Reading mutations in a nanobody against a clostridial nuclease

The starting design is a nanobody modelled against one helical face of a putative pre-16S rRNA nuclease from Clostridia, possibly a single domain of that protein.

Target sequence: MRILGLDIGDKRIGLAVSDELGMTAQGSGTLERTNELQLDLQKLIAIIQEKGITKLVVGLPKNMNGTLGMQAQKVQDFVACLTEQCPVEVVYWDERLTTVAAHRALLEGDTSRRKRKKVVDQIAAVMILQAYLDSIK

Starting nanobody: QVQLQESGGGLVQAGGSLRLSCAASGYIDSNYLMGWYRQAPGKEREFVAAINWRGSPSYADSVKGRFTISRDNAKNTVYLQMNSLKPEDTAVYYCAAINIFTNDEKYWGQGTQVTVSS

Numbering runs sequentially along each chain, without an antibody scheme. The binder's CDR2 lies along the target helix that carries Q38, Q42, Q49 and E50. CDR1 touches the same helix, CDR3 covers target K43, A46 and I47 and reaches the strand residue E32, and framework F47 rests on target E36 and L39.

All structures and effects on binding here come from computation, with nothing measured at the bench. Each variant mutates the binder and is compared with the template, the best design up to that point.

1. Problem: What does R54->G do in CDR2? Solution: The variant is a poorer predicted binder. R54 lies against target Q49 and forms a salt bridge with E50, whereas the glycine variant has no reliable pose. Removing the side chain may both uncover the helix and loosen the loop. The template stays.

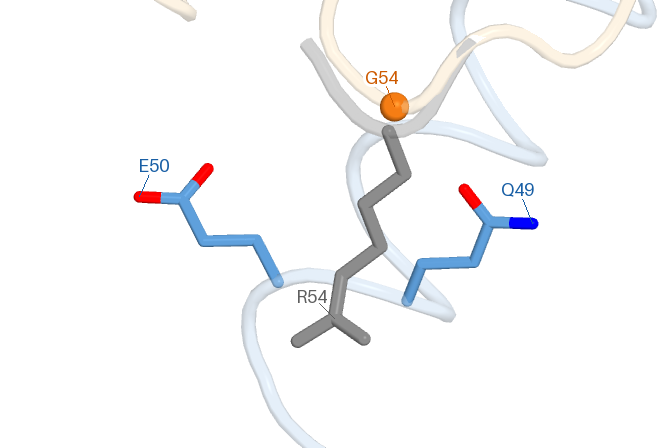
R54->G beside target Q49 and E50, with the old side chain gray, the new one orange and target residues blue. Throughout, dashed lines are the polar contacts of just the one model drawn; the text follows the consensus of the predictions, so the two can differ.

2. Problem: How do R54->S and S58->H in CDR2 fare with F101->Y in CDR3? Solution: The variant is predicted to bind far worse and is dropped. In the template, R54 pairs with target E50, S58 hydrogen-bonds to Q42, and F101 rests on I47. With all of them changed and no trustworthy pose, the loss cannot be assigned to any one.

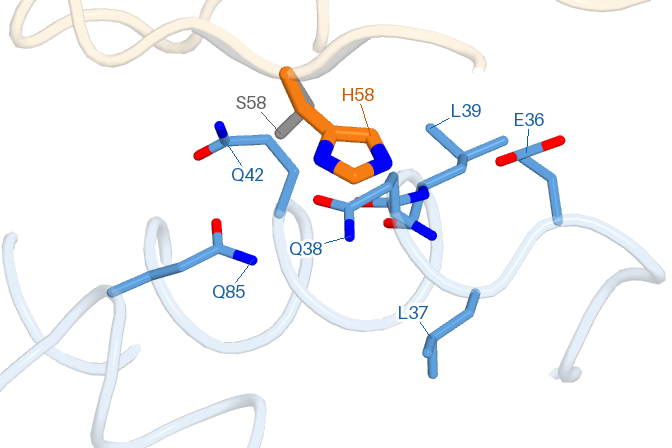
S58->H near target Q38, L39, Q42 and Q85, with the variant laid onto the template's pose.

3. Problem: What about S30->G in CDR1, together with R54->Y and F101->P? Solution: This is a far poorer predicted binder, so the template stands. The mutations alter the residues touching target Q49, E50 and I47, and the complex cannot be placed with confidence. Proline could distort CDR3, but nothing here isolates that effect.

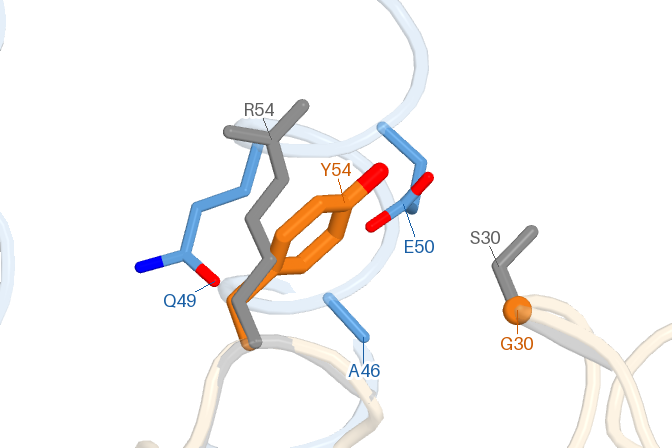
R54->Y and S30->G near target A46, Q49 and E50, with the variant laid onto the template's pose.

4. Problem: What follows from L33->A in CDR1? Solution: Predicted binding is far worse, and leucine stays. L33 nestles against target Q42 and K43, polar residues whose carbon stems offer a nonpolar surface. Alanine probably falls short of them, though its variant gives no dependable pose to check.

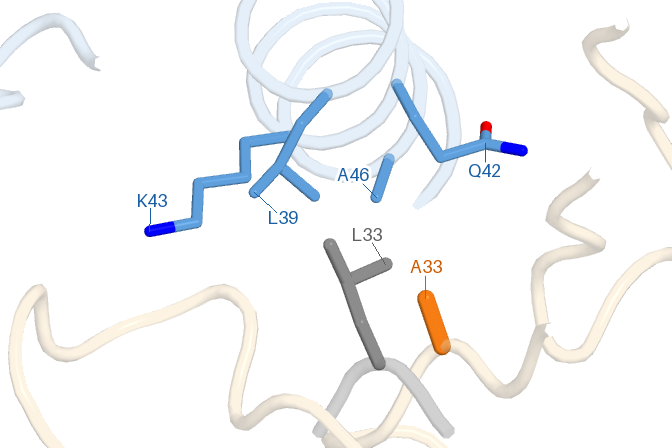
L33->A facing target L39, Q42, K43 and A46.

5. Problem: How does S30->D fare in CDR1? Solution: It is predicted to bind worse and is set aside. The neutral S30 touches target E50, so aspartate would bring like charges together. Repulsion is a reasonable inference, although the new pose is uncertain.

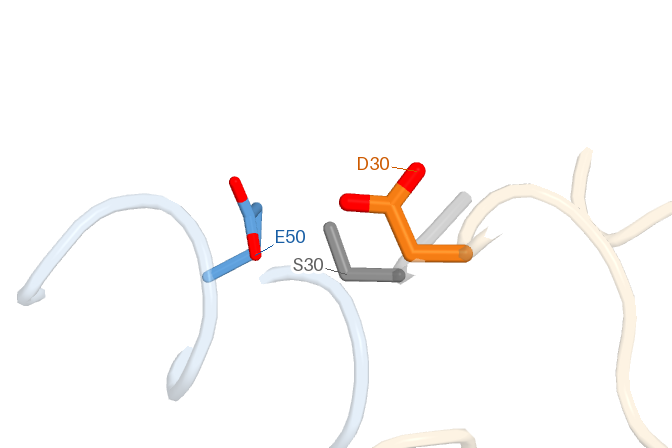
S30->D beside target E50.

6. Problem: What does P57->A do in CDR2? Solution: The variant is a better predicted binder and becomes the template. The backbone of P57 hydrogen-bonds to target Q42, while A57 only grazes Q42 and Q85. Binder S56 meanwhile gives up its hydrogen bond to Q49 and gains one to Q42. Removing the proline ring may let the loop settle more comfortably around that glutamine.

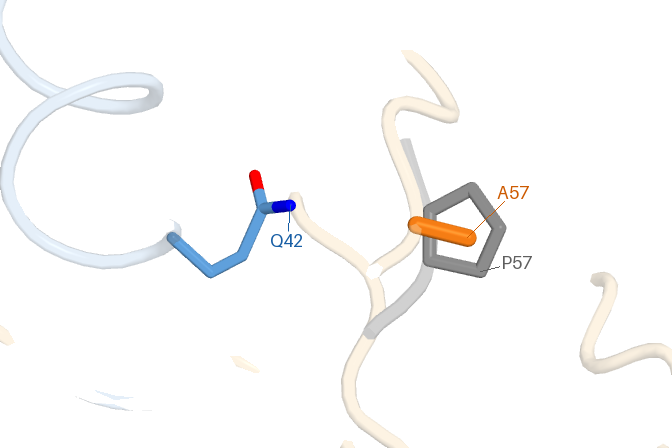
P57->A beside target Q42.

7. Problem: What happens with R54->K? Solution: It is predicted to bind better, and K54 joins A57 in the template. The salt bridge to target E50 disappears and lysine lies against Q49, so that charge pair is evidently dispensable. Binder F47 leaves Q38, while F101 and N103 gain backbone hydrogen bonds to target E32. The benefit may come from this distant adjustment in CDR3.

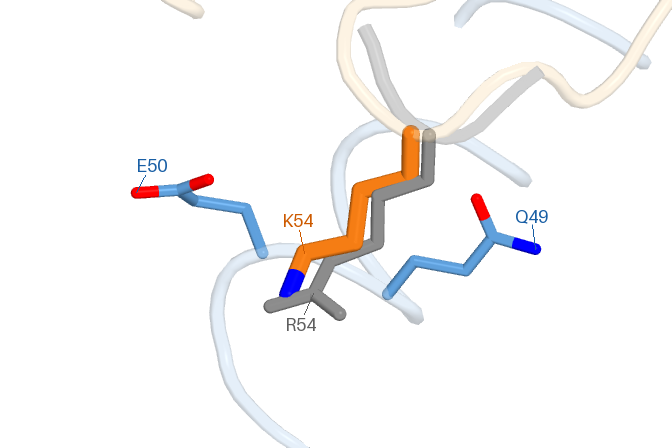
R54->K beside target Q49 and E50.

8. Problem: How does N52->T fare in CDR2? Solution: The variant is a far poorer predicted binder, and N52 stays. Threonine keeps asparagine's contact with target A46 and hydrogen bond to Q49, but misses Q42. Binder S58 also loses its hydrogen bonds to Q42 and Q85, and new contacts elsewhere do not compensate. A shorter, branched side chain may seat CDR2 less well on the helix.

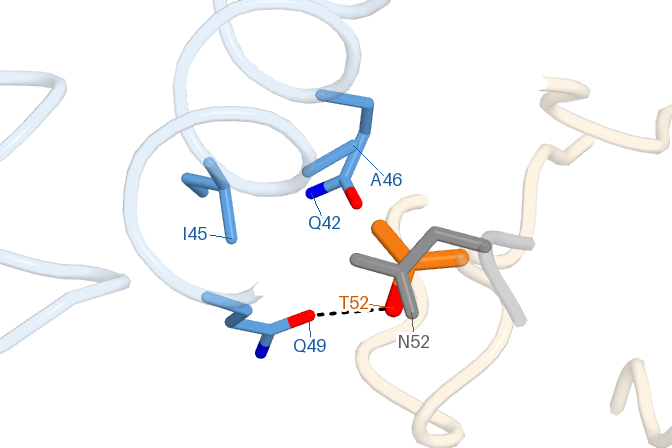
N52->T among target Q42, I45, A46 and Q49.

9. Problem: What does K54->H change? Solution: Predicted binding is about the same, so lysine remains. Histidine keeps the contact with target Q49 and adds packing and a hydrogen bond at E50. These bring no net gain, perhaps because exposed polar groups are served about as well by water.

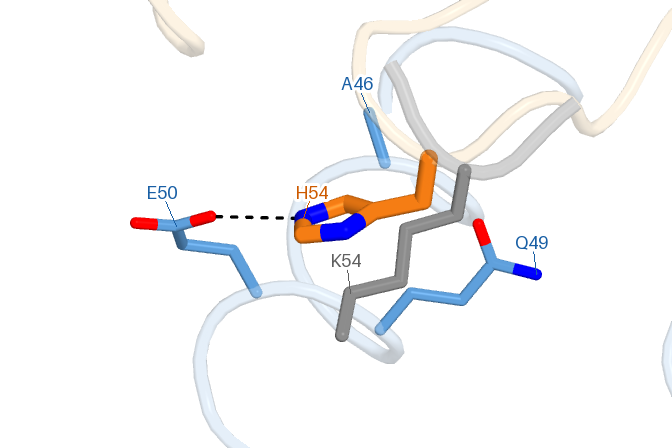
K54->H beside target A46, Q49 and E50.

10. Problem: And K54->Y? Solution: The variant is a comparable predicted binder, leaving the template unchanged. Tyrosine lies across target Q49 and E50 and hydrogen-bonds to the latter. Binder F47 and S58 gain contacts with Q38, and I98 with L39, but N52 loses its hydrogen bond to Q42. Gains and losses appear to cancel.

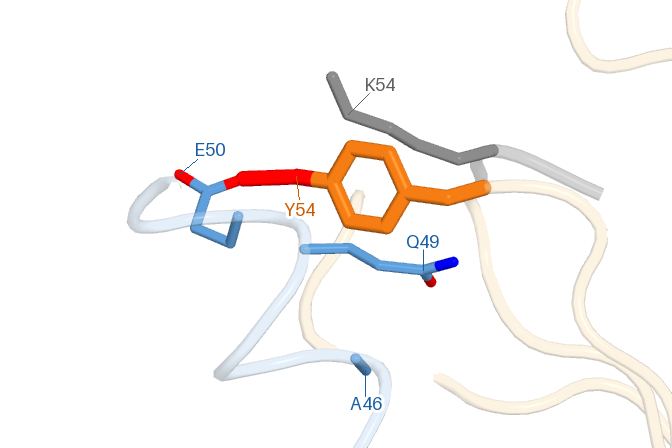
K54->Y beside target A46, Q49 and E50.

11. Problem: What comes of combining N52->T, W53->F and K54->Y in CDR2? Solution: The variant is predicted to bind far worse and is discarded. T52 again misses target Q42, Y54 covers Q49 and E50, and neither aromatic residue at 53 makes lasting contact. Given their separate results, threonine is a likelier cause than tyrosine, though F53 may contribute.

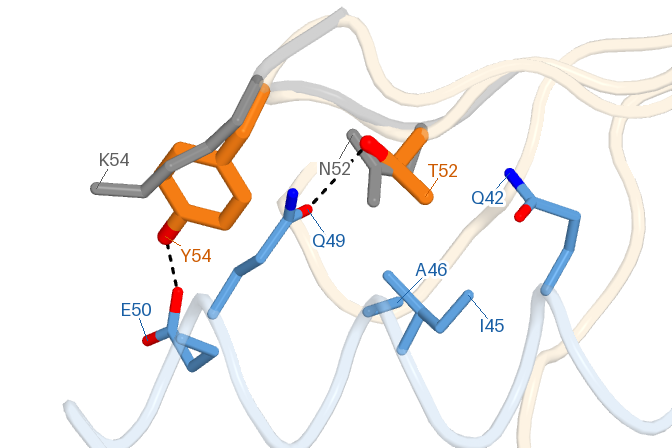
N52->T and K54->Y along target Q42, A46, Q49 and E50.

12. Problem: How does N52->T fare with I100->V and T102->S in CDR3? Solution: This is a far poorer predicted binder, and the template holds. T52 lacks the hydrogen bond to target Q42. V100 retains isoleucine's contacts with K43, A46 and I47, while S102 loses a faint touch on E32 and K43. Binder F101 shifts toward E50 and K51, and CDR3 loses backbone hydrogen bonds at E32 and R33. Since N52->T is costly alone, the effect of the other mutations remains unclear.

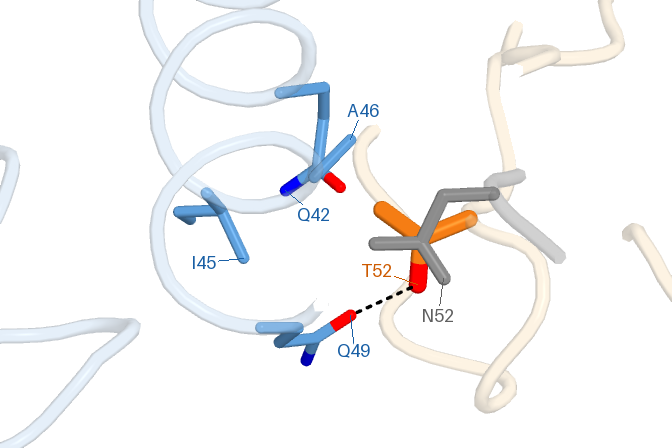
N52->T near target Q42, I45, A46 and Q49.

13. Problem: What does I98->R do in CDR3? Solution: Predicted binding becomes far worse, so isoleucine stays. I98 only brushes target L39 and K43, yet the arginine variant has no reliable pose. A long, positive side chain may be unwelcome between a leucine and a lysine, or may upset the loop's own packing.

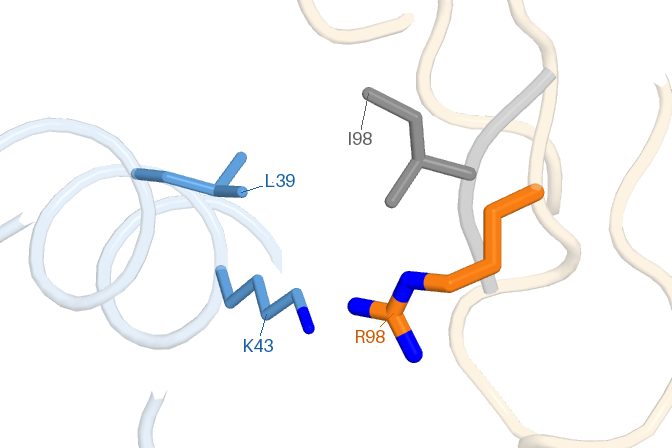
I98->R near target L39 and K43, with the variant laid onto the template's pose.

14. Problem: What is the effect of S58->L in CDR2? Solution: The variant is predicted to bind far worse and is not kept. S58 fits against target Q38 and Q42 and hydrogen-bonds to Q42 and Q85. Leucine leaves the pose unresolved, plausibly because it is too bulky for this cluster of glutamines, as histidine may also be, and has no hydroxyl to offer them.

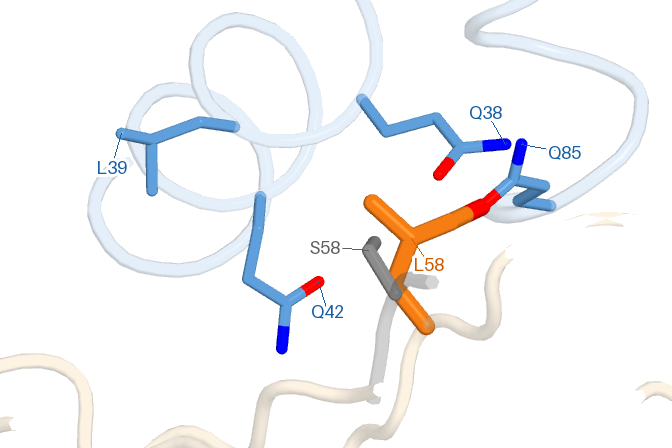
S58->L among target Q38, L39, Q42 and Q85.

15. Problem: How does I98->K fare? Solution: It is a far poorer predicted binder, and I98 remains. Isoleucine's light contact with target L39 and K43 again gives way to an uncertain pose. Lysine and arginine failing alike suggests that long, positive side chains do not suit this spot.

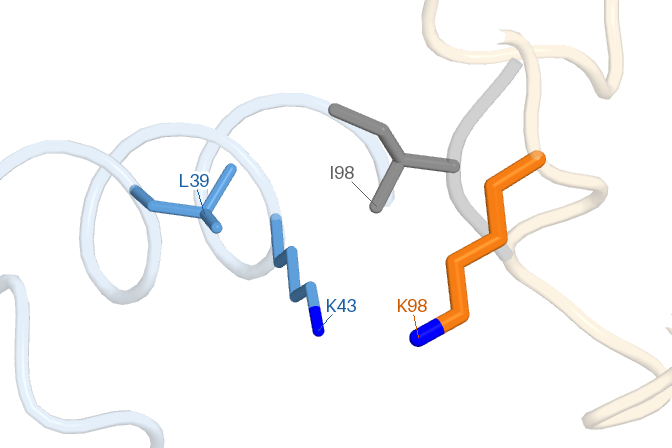
I98->K near target L39 and K43, with the variant laid onto the template's pose.

16. Problem: What does K54->Y do alongside T102->N and K106->N in CDR3? Solution: The variant is a better predicted binder, and all three mutations enter the template. Y54 spreads from target Q49 onto A46 and E50. Where T102 skims E32 and K43, N102 hydrogen-bonds to R114 on another helix. Position 106 makes no steady contact either way. Contacts with Q38 and L39 grow, while binder N52 loses its hydrogen bond to Q42, F101 its bond to E32, and I100 its touch on A46. Tyrosine alone is neutral, so the R114 contact is an attractive explanation, but no variant isolates it.

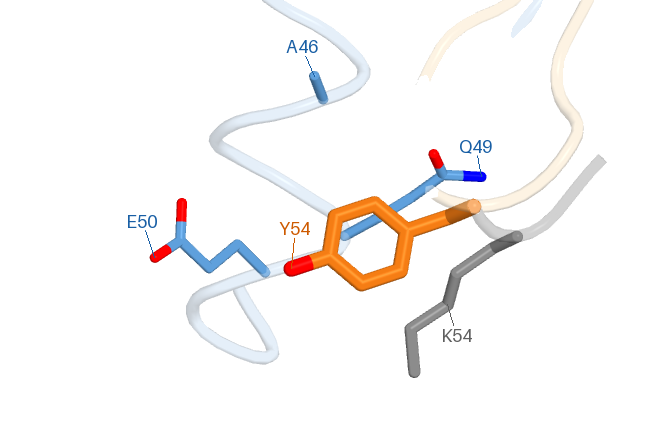
K54->Y against target A46, Q49 and E50.

17. Problem: What follows from N52->T and Y54->G, with E105->Y in CDR3? Solution: The variant is predicted to bind worse, and the template stays. T52 hydrogen-bonds to target E50 instead of Q49, G54 offers only a backbone hydrogen bond to E50, and position 105 stays clear of the target. The binder shifts, gaining a salt bridge from its R45 to E36, while F47 leaves E36 and L39, and L33 leaves K43. Each CDR2 residue has been unfavorable when introduced alone, so both may contribute.

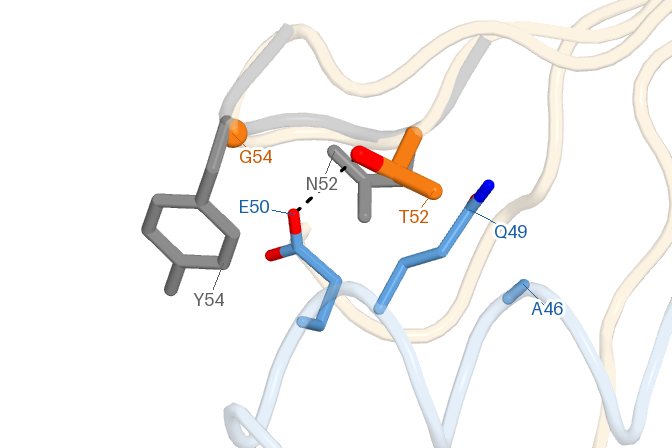
N52->T and Y54->G near target A46, Q49 and E50, with the old binder laid onto the new pose.

18. Problem: What does Y54->E do? Solution: Predicted binding is essentially unchanged, and tyrosine is retained. Glutamate keeps the contact with target Q49 but gives up A46 and E50. Binder N52 regains its hydrogen bond to Q42, while F47 and S58 lose contacts with Q38. Even a negative charge is tolerated, perhaps because it can point away from E50.

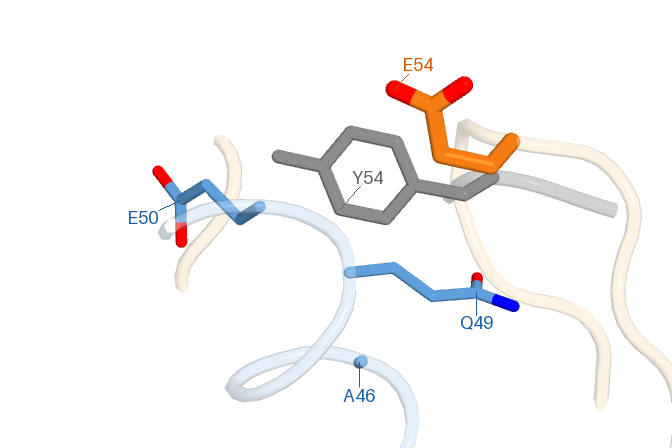
Y54->E beside target A46, Q49 and E50.

The best design is variant 16, which carries R54->Y, P57->A, T102->N and K106->N relative to the start. It is a far better predicted binder than the starting nanobody, with a confidently modelled interface.

Final nanobody: QVQLQESGGGLVQAGGSLRLSCAASGYIDSNYLMGWYRQAPGKEREFVAAINWYGSASYADSVKGRFTISRDNAKNTVYLQMNSLKPEDTAVYYCAAINIFNNDENYWGQGTQVTVSS

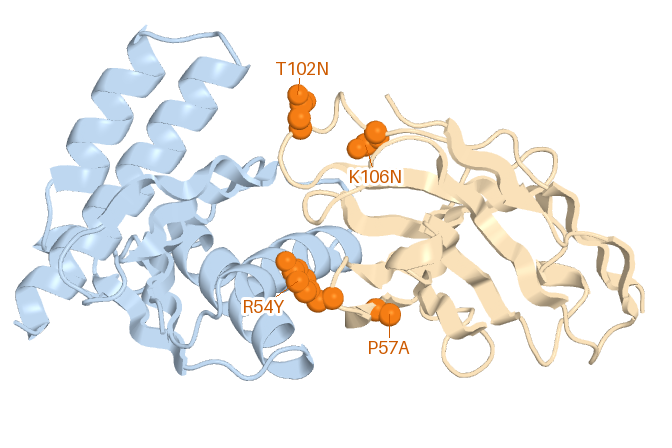
The final complex, with the target pale blue, the binder pale orange and side chains that differ from the start as orange spheres.

The predictions favor a binder that follows the target helix from Q38 to E50. Its glutamines suit compact polar partners: binder N52 at Q49, S56 at Q42, and S58 among Q38, Q42 and nearby Q85, with alanine preferred to proline at 57. Hydrophobic binder residues cover the rest, with L33 on Q42 and K43, F47 and I98 on L39, and I100 and F101 on I47. The polar end of CDR3 extends the modelled interface, as N103 hydrogen-bonds to target E32, R33 and K43, and N102 and D104 engage R114.

Binder position 54 appears to want a side chain long enough to lie against Q49, whatever its charge. The predictions argue against glycine there, aspartate at 30, alanine at 33, threonine at 52, a bulky nonpolar residue at 58, and long, positive side chains at 98.